# Designing a helical minibinder against a DPANN ferredoxin

The target is a ferredoxin from the DPANN group of archaea, or possibly one domain of it. Ferredoxins are small iron–sulfur proteins that carry electrons.

Target sequence: MAGFKIIYDRDACIGAAACAALDPERFEMNDDGKADLLKGKEDKPGLWILKIEELGEAQEAAESCPVDAIKIEEL

The site combines an alanine-rich stretch, running from a loop into a helix, with an acidic helix and the loop that follows it. A 94-residue minibinder faces this surface with its helices 1 and 4.

Starting binder sequence: SEEQRALKRLLRRQARASIRILRKILRLAKDSEELLRMIEESEEVRYLIRIVERILRKIENGEEVSEDDFRELMEVNRKFAELFFEVKKKKKKN

This is the structural model for those sequences.
């Protein structure tokens, strides 16, 4: 019933690979050195959204980002 | 100063990420004596752990921290992430 929304600002990403190691089901490193949000939809240029039912390890991935490029909202 | 406190909070957060990645690596490798030995005997892994410990000790001791400390810790996280994917690859397919 309650869900979550991952909000990923790809333009802010500085290439820290920690998110992809911590939550590999949702984040994968691209050849350009930035992470992609797997199955995410680009809501605005550079801003990727993914709705999920359970947090899993997404909160740890968000906390690992030194520039706060990954945010999570509770729906 | 507020800048020092903010940088120390950021470094603590990044050090927690380092430790979490290392724990994931060990959990992934726990069923393989070969992989565990590779990790435990790795001088590079030992060196990376010492960087994390040194930075945390600087914060605990009230020493000033710097942008170089942050850069160093980011490199630790990158190398631990690379190791995670290396271990995952070796566990793939049996």
């Amino acid at each position: 019933m309650a869900g979550f929304k991952i909000i990923y600002d790809r333009d802010a990403c500085i290439g820290a690979a920690a998110c992809a190691a911590l939550d590999p089901e949702r984040f994968e490193m691209n050849d350009d050195g930035k992470a992609d949000l797997l199955k995410g939809k680009e809501d605005k240029p550079g801003l990727w959204i993914l709705k999920i039912e359970e947090l899993g390890e997404a909160q740890e991935a968000a906390e690992s980002c030194p520039v706060d490029a990954i945010k999570i909202e509770e729906l | 100063s507020e800048e020092q406190r903010a940088l120390k909070r950021l470094l603590r957060r990044q050090a927690r990420a380092s430790i979490r990645i290392l724990r994931k690596i060990l959990r992934l490798a726990k069923d393989s004596e070969e992989l565990l030995r590779m990790i435990e005997e790795s001088e590079e892994v030992r060196y990376l752990i010492r960087i994390v410990e040194r930075i945390l000790r600087k914060i605990e001791n009230g020493e000033e921290v710097s942008e170089d400390d942050f850069r160093e810790l980011m490199e630790v996280n990158r190398k631990f992430a690379e190791l995670f994917f290396e271990v995952k690859k070796k566990k793939k397919k049996n």

All structures and binding effects described here come from computation, and none is an experimental finding. Each round alters the template, meaning the most favored design up to that point, and is compared with it.

## The acidic helix and the loop at G15

Round 1 makes the substitution R20L in binder helix 1, where the arginine packs against target E60 and forms a salt bridge with E63. The change is expected to enhance affinity, and the variant becomes the template. Leucine keeps the E60 contact, while binder R16 gains a salt bridge to that glutamate. Position 20 probably contributes through its aliphatic carbons, with a neighbor able to supply the charge.

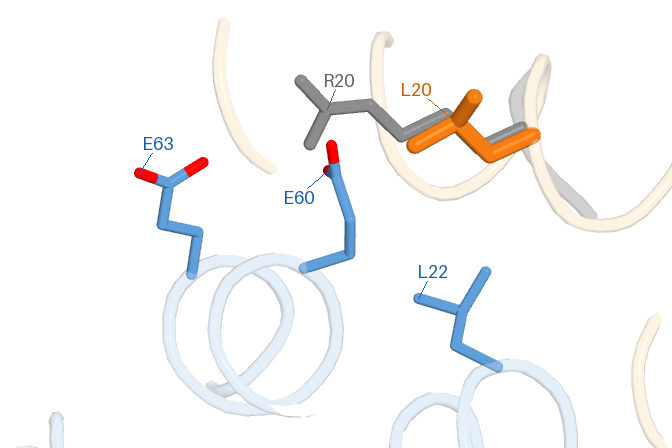
Binder R20L near target L22, E60 and E63, with the old side chain gray, the new one orange and target residues blue. Here and below, any dashes link polar atoms that lie close in one sampled model; the description keeps to bonds found in a majority of the models.

Round 2 tries L20H, replacing the new leucine that rests on target E60. The calculation strongly disfavors it and finds no reliable binding arrangement. A rigid, polar ring may fit poorly where the aliphatic carbons of leucine or arginine can lie.

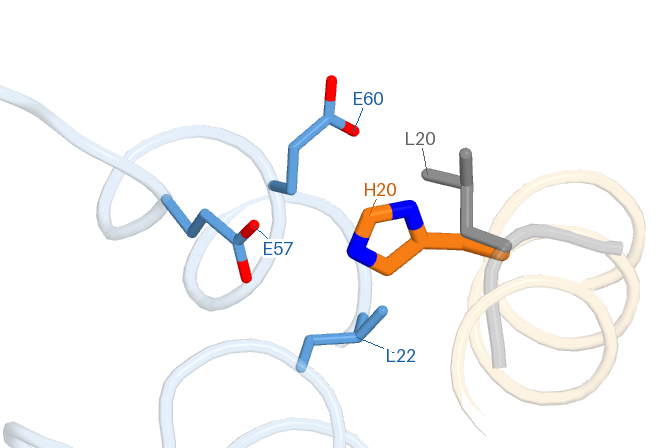
L20H overlaid on the template's pose, with target L22, E57 and E60.

In round 3, R78Q alters a helix 4 residue that only grazes target A16. The score is essentially unchanged, so the template keeps arginine. Glutamine brushes G15 and A16, and the positive charge seems to matter little beside this uncharged loop.

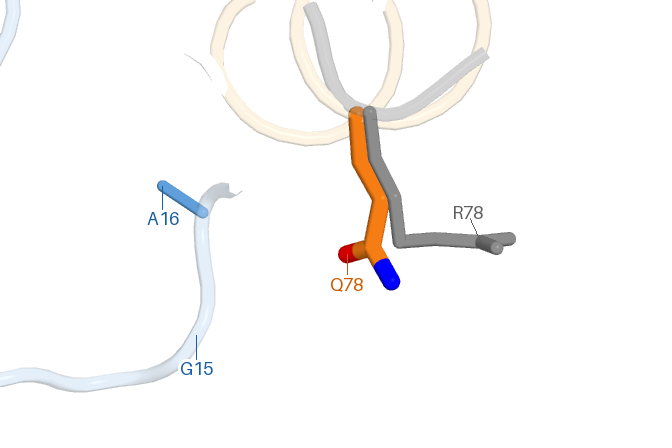
R78Q beside target G15 and A16.

Round 4 combines R16G, L20Y, F70L and A81V. In the template, R16 pairs with target E60, L20 packs on the same glutamate, F70 covers P66 and A81 meets target A17. The variant is far inferior by the score and cannot be placed with confidence. Glycine removes a salt bridge and tends to destabilize helices, but any of the four changes could contribute.

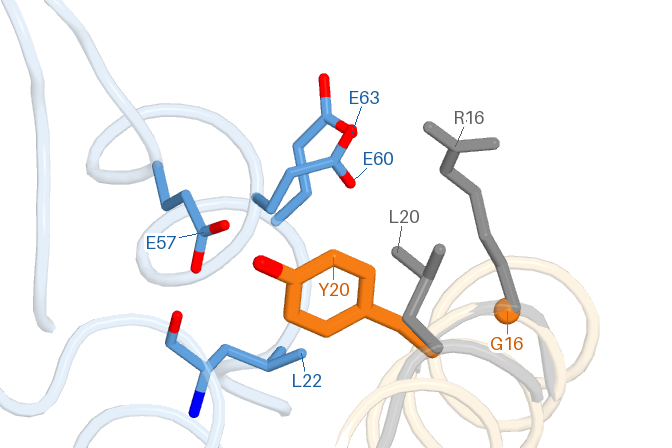
L20Y and R16G overlaid on the template's pose, near target L22, E57, E60 and E63.

## The edges of the site

Round 5 tests Q14S. Binder Q14 hydrogen-bonds to the backbone of target S64 and packs against P66. Shortening it is expected to reduce affinity sharply, and the modelled complex becomes uncertain. Serine can form hydrogen bonds too, but it probably cannot reach this partner.

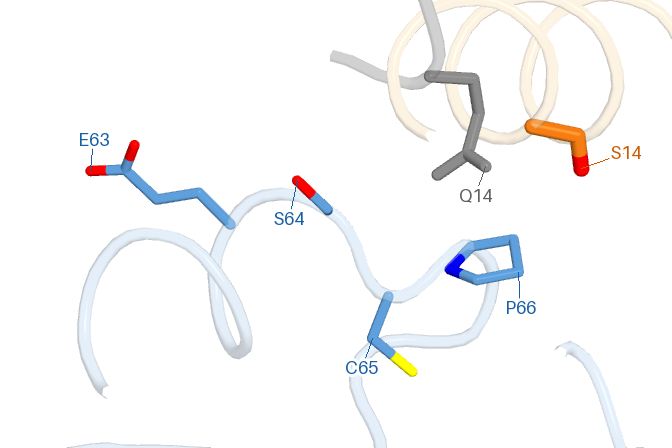
Q14S near target E63, S64, C65 and P66.

Round 6 introduces F84W where the binder's phenylalanine lies against target A21. The calculation heavily disfavors the variant, yielding no dependable pose. The larger indole ring may be hard to accommodate against this helix.

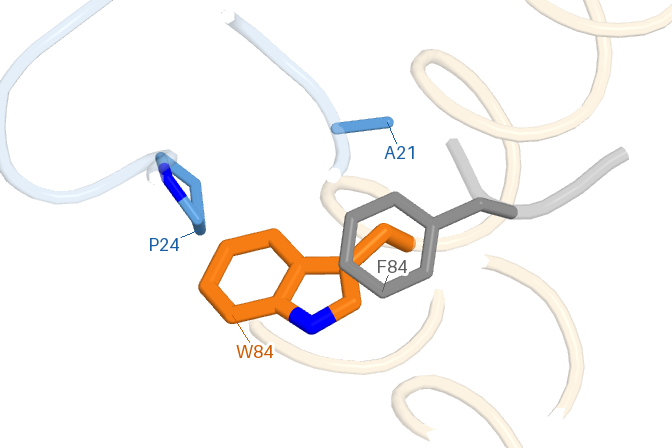
F84W beside target A21 and P24.

Binder K24, which packs on target L22 and forms a salt bridge with E57, undergoes the substitution K24E in round 7. A large reduction in affinity is expected, and no convincing complex emerges. Charge reversal is the likely cause, since it turns attraction to an acidic surface into repulsion.

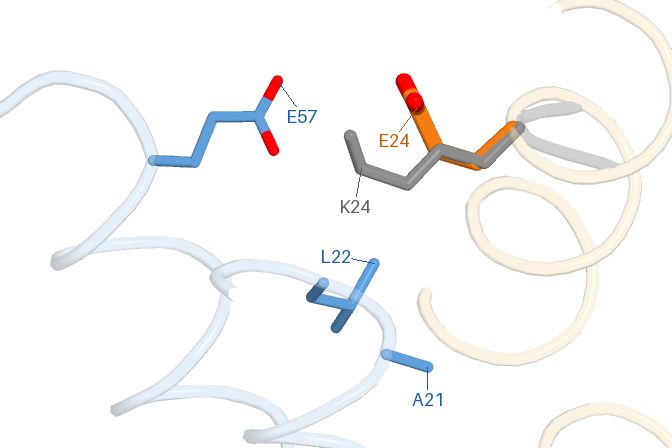
K24E overlaid on the template's pose, with target A21, L22 and E57.

Round 8 makes the conservative substitution K88R at a binder position in only faint contact with target P24. This variant is superior by the score and becomes the template. Arginine touches P24 just as lightly, so the contacts do not explain the gain.

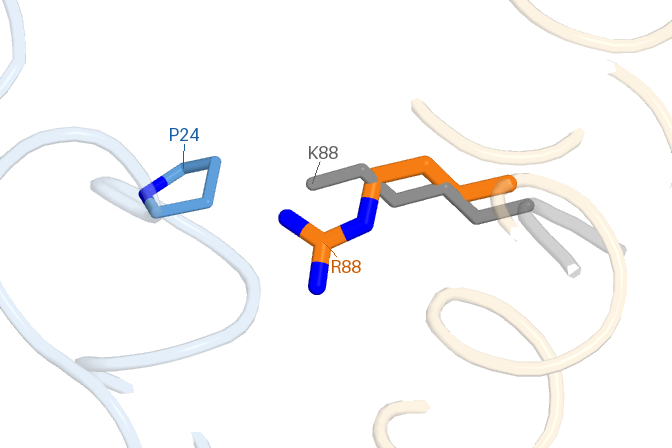
K88R near target P24.

## Helix 4 and the nonpolar surface

In round 9, F85L replaces a binder ring that packs against target A20, A21 and M29. The result is far inferior by the score, with an unreliable pose. Leucine preserves hydrophobicity, so the size and flat shape of phenylalanine probably matter. Alanines offer little side chain of their own, leaving the binder to fill the space.

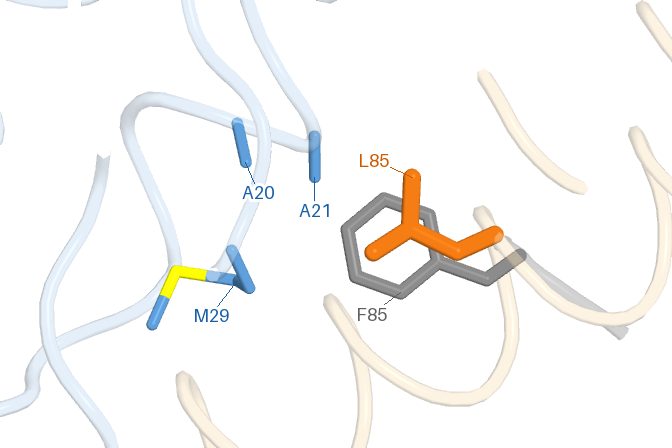
F85L near target A20, A21 and M29.

Round 10 examines M74R, at a binder methionine lying against target I14 and P66. The substitution is expected to reduce affinity greatly, and the binder's placement becomes doubtful. Although the target is acidic, this spot is nonpolar, and a guanidinium group here would probably lose water without gaining a charged partner.

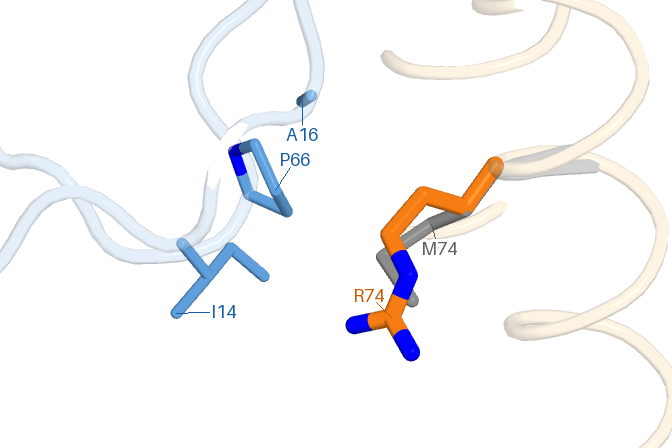
M74R overlaid on the template's pose, with target I14, A16 and P66.

Round 11 brings together L10A, F70L, R78Q and F85I. Binder L10 and F70 both pack on target P66, R78 skims G15 and A16, and F85 covers A20, A21 and M29. The set is strongly disfavored by the calculation, which settles on no trustworthy arrangement. Shrinking three hydrophobic residues plausibly removes too much packing, though their separate effects are unknown.

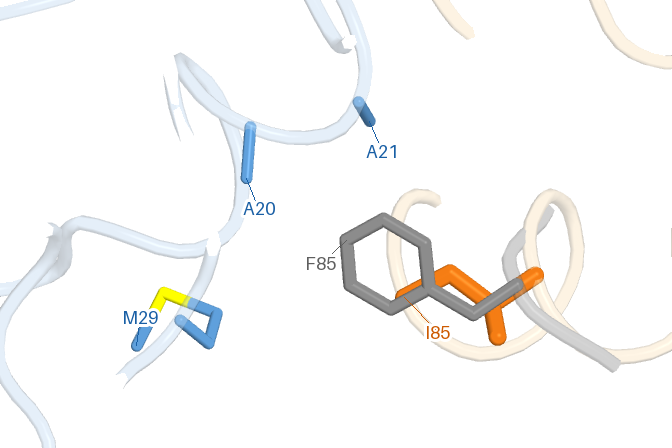
F85I, one of the round's substitutions, near target A20, A21 and M29.

Round 12 combines L48D and I59V, at helix 3 positions without steady target contacts, with R78Q and F85L. As before, R78 lies lightly against target G15 and A16, and F85 packs on A20, A21 and M29. The variant is inferior by the score and is set aside.

This time the model does give a pose. Q78 hydrogen-bonds to the backbone of target A17, L85 merely grazes A20, and binder M74 loses its contact with I14. The thin packing by leucine fits the interpretation of round 9, although it is unclear why the combination suffers less than F85L alone.

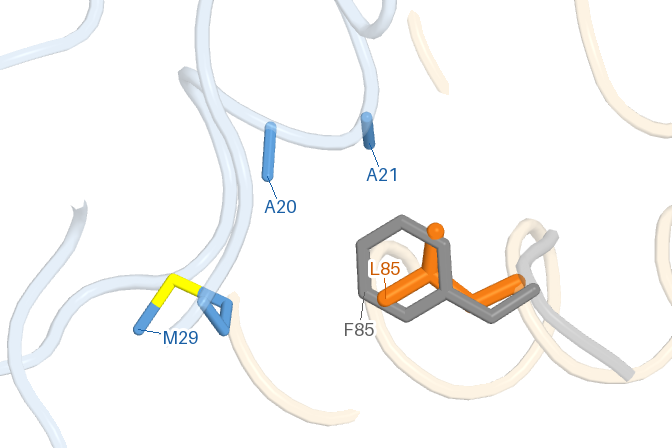
F85L as modelled in this combination, with target A20, A21 and M29.

In round 13 the substitutions are R16L, F84I, F85M and R88Q. They affect the salt bridge from R16 to target E60, the packing of F84 on A21 and P24, that of F85 on A20, A21 and M29, and the slight touch of R88 on P24. Affinity is expected to fall steeply, and no pose is well supported. Two positive charges and two aromatic rings disappear together, so no single loss can be blamed.

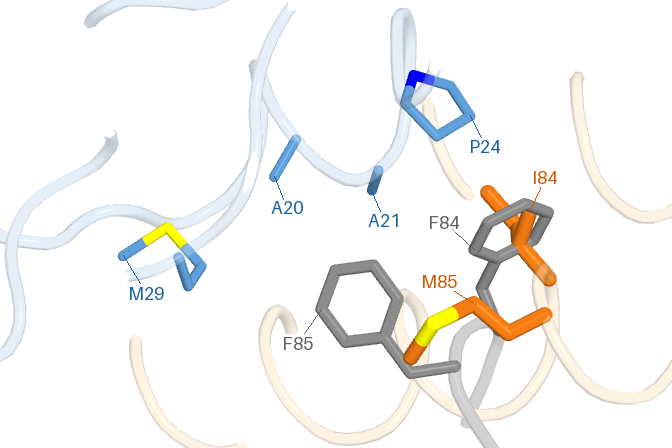
F85M and F84I near target A20, A21, P24 and M29.

## The loop at P66 and the alanine patch

Round 14 tests R13Y. Binder R13 hydrogen-bonds to the backbone of target E63 and C65 and forms a salt bridge with D68. The calculation disfavors tyrosine by a wide margin and leaves the complex poorly defined. A guanidinium group can donate several hydrogen bonds while balancing an acid, which a single neutral hydroxyl is unlikely to match.

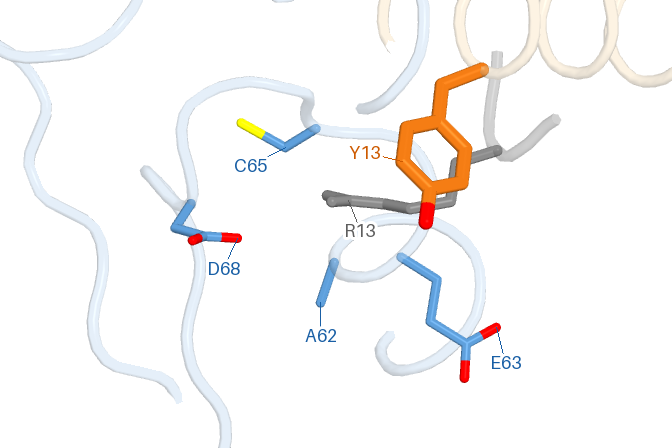
R13Y near target A62, E63, C65 and D68.

Round 15 returns to the binder ring over target A20, A21 and M29 with F85E. This design is far inferior by the score and lacks a credible pose. Glutamate probably both gives up the ring's packing and forces a charge against a nonpolar patch.

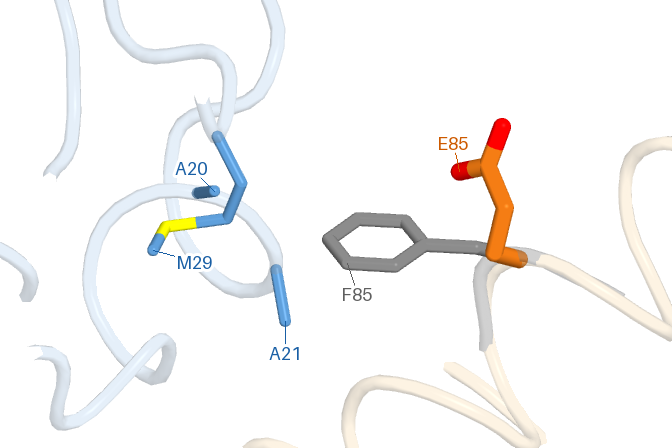
F85E near target A20, A21 and M29.

In round 16, E82Y changes a helix 4 residue that has no steady contact with the target. It is expected to enhance affinity and joins the template. Tyrosine packs on target A17, while binder L10 loses its contact with P66. The ring probably extends the covered nonpolar surface, and removing a negative charge near an acidic protein may also help.

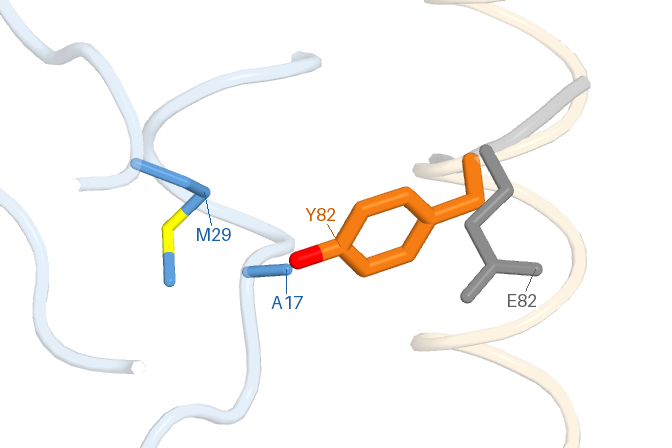
E82Y near target A17 and M29.

Round 17 applies R78Q to this template, in which R78 hydrogen-bonds to the backbone of target G15. The calculation shows no real preference, and arginine stays. Glutamine makes the same hydrogen bond, which probably explains why the two are interchangeable.

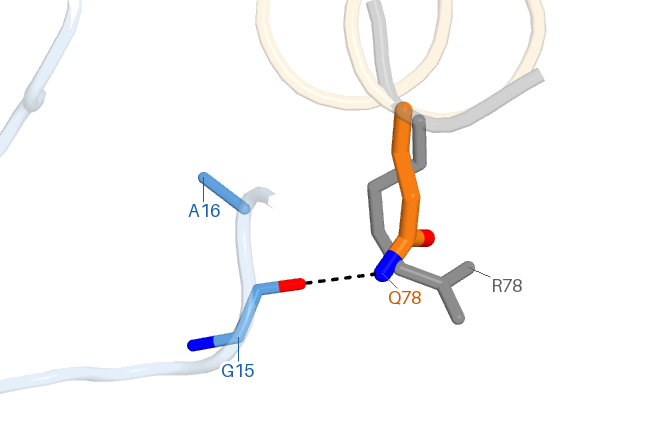
R78Q in the Y82 template, beside target G15 and A16.

Round 18 combines E2P, A17T, M74V and R78Q. Binder E2 has no steady target contact, binder A17 packs on target S64, M74 lies against I14 and P66, and R78 bonds to the G15 backbone. The combination is favored by the calculation, and all four substitutions enter the template.

T17 still packs on S64, V74 touches P66 but not I14, and P2 makes no lasting contact. Q78 keeps the G15 bond and adds packing on A16. Elsewhere, binder F85 gains contact with target A17, while Q14 stops packing on P66. A small adjustment of the fit may be responsible, but no one substitution can be credited, and R78Q alone made no clear difference.

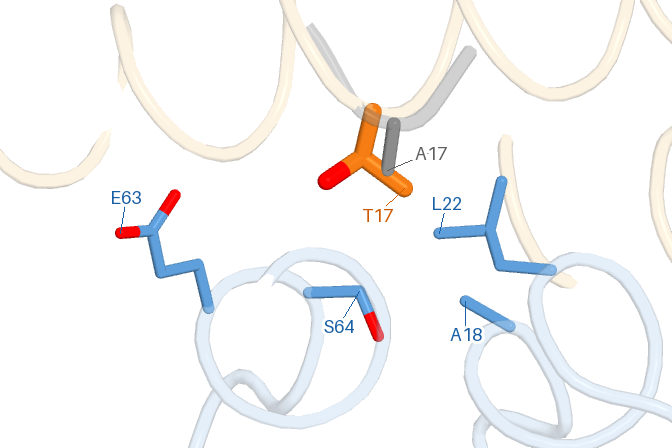
Binder A17T near target A18, L22, E63 and S64.

Round 19 introduces L20M, K24E, A81L and F84L. In the template, L20 packs on target E60, K24 on A21 and L22, A81 on target A17, and F84 on A21 and P24. The variant is expected to reduce affinity severely and has no reliable placement. K24E was already damaging alone, and leucine may crowd the space at position 81, but the effects cannot be separated here.

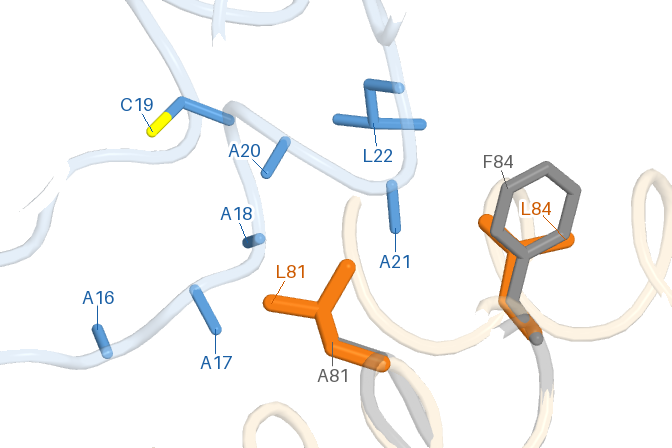
A81L and F84L overlaid on the template's pose, with target residues A16 through L22.

## The resulting complex

The best design overall is the template from round 18, which carries E2P, A17T, R20L, M74V, R78Q, E82Y and K88R. It is far superior to the starting binder by the score, and its interface is predicted with confidence.

Final binder sequence: SPEQRALKRLLRRQARTSILILRKILRLAKDSEELLRMIEESEEVRYLIRIVERILRKIENGEEVSEDDFRELVEVNQKFAYLFFEVRKKKKKN

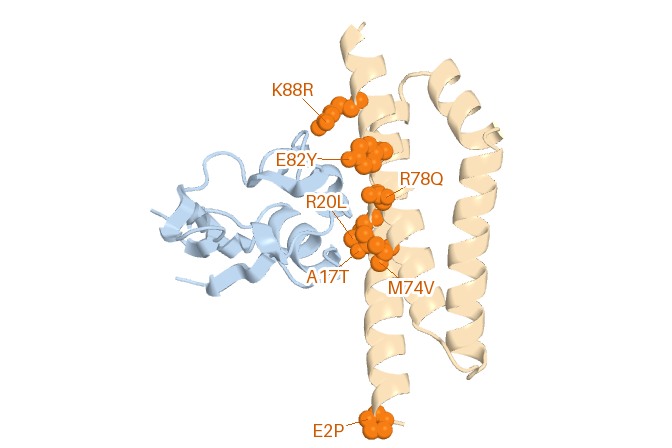
The final complex, with the target pale blue, the binder pale orange and side chains that differ from the start as orange spheres.

## What this target wants from a binder

Along helix 1, the predictions favor long polar and positively charged side chains facing the target's acids and exposed backbone. Binder R13 engages target D68 and the backbone of E63 and C65, Q14 reaches the S64 backbone, and R16 pairs with E60 and E63. Lysine is preferred to glutamate at position 24, even though its final contacts are packing against A21 and L22. Among these residues, L20 lies against E60, T17 against S64, and I21, which was never varied, against A18, A21 and L22.

Along helix 4, the predictions favor aromatic cover for the alanine patch: Y82 on target A17, F84 on A21 and P24, and F85 on A17, A20, A21 and M29. The small A81 sits close against target A17, and the nonpolar F70 and V74 cover P66. Position 78 accepts arginine or glutamine as a partner for the G15 backbone. Arginine is preferred to lysine at 88, for reasons the contacts leave open.

The calculations argue against charges on the nonpolar surface at positions 74 and 85, an acid at 24, histidine at 20, and losing the reach or hydrogen bonds of R13 and Q14. Hydrophobicity alone appears insufficient, since both enlarging F84 to tryptophan and shrinking F85 to leucine are predicted to weaken binding greatly.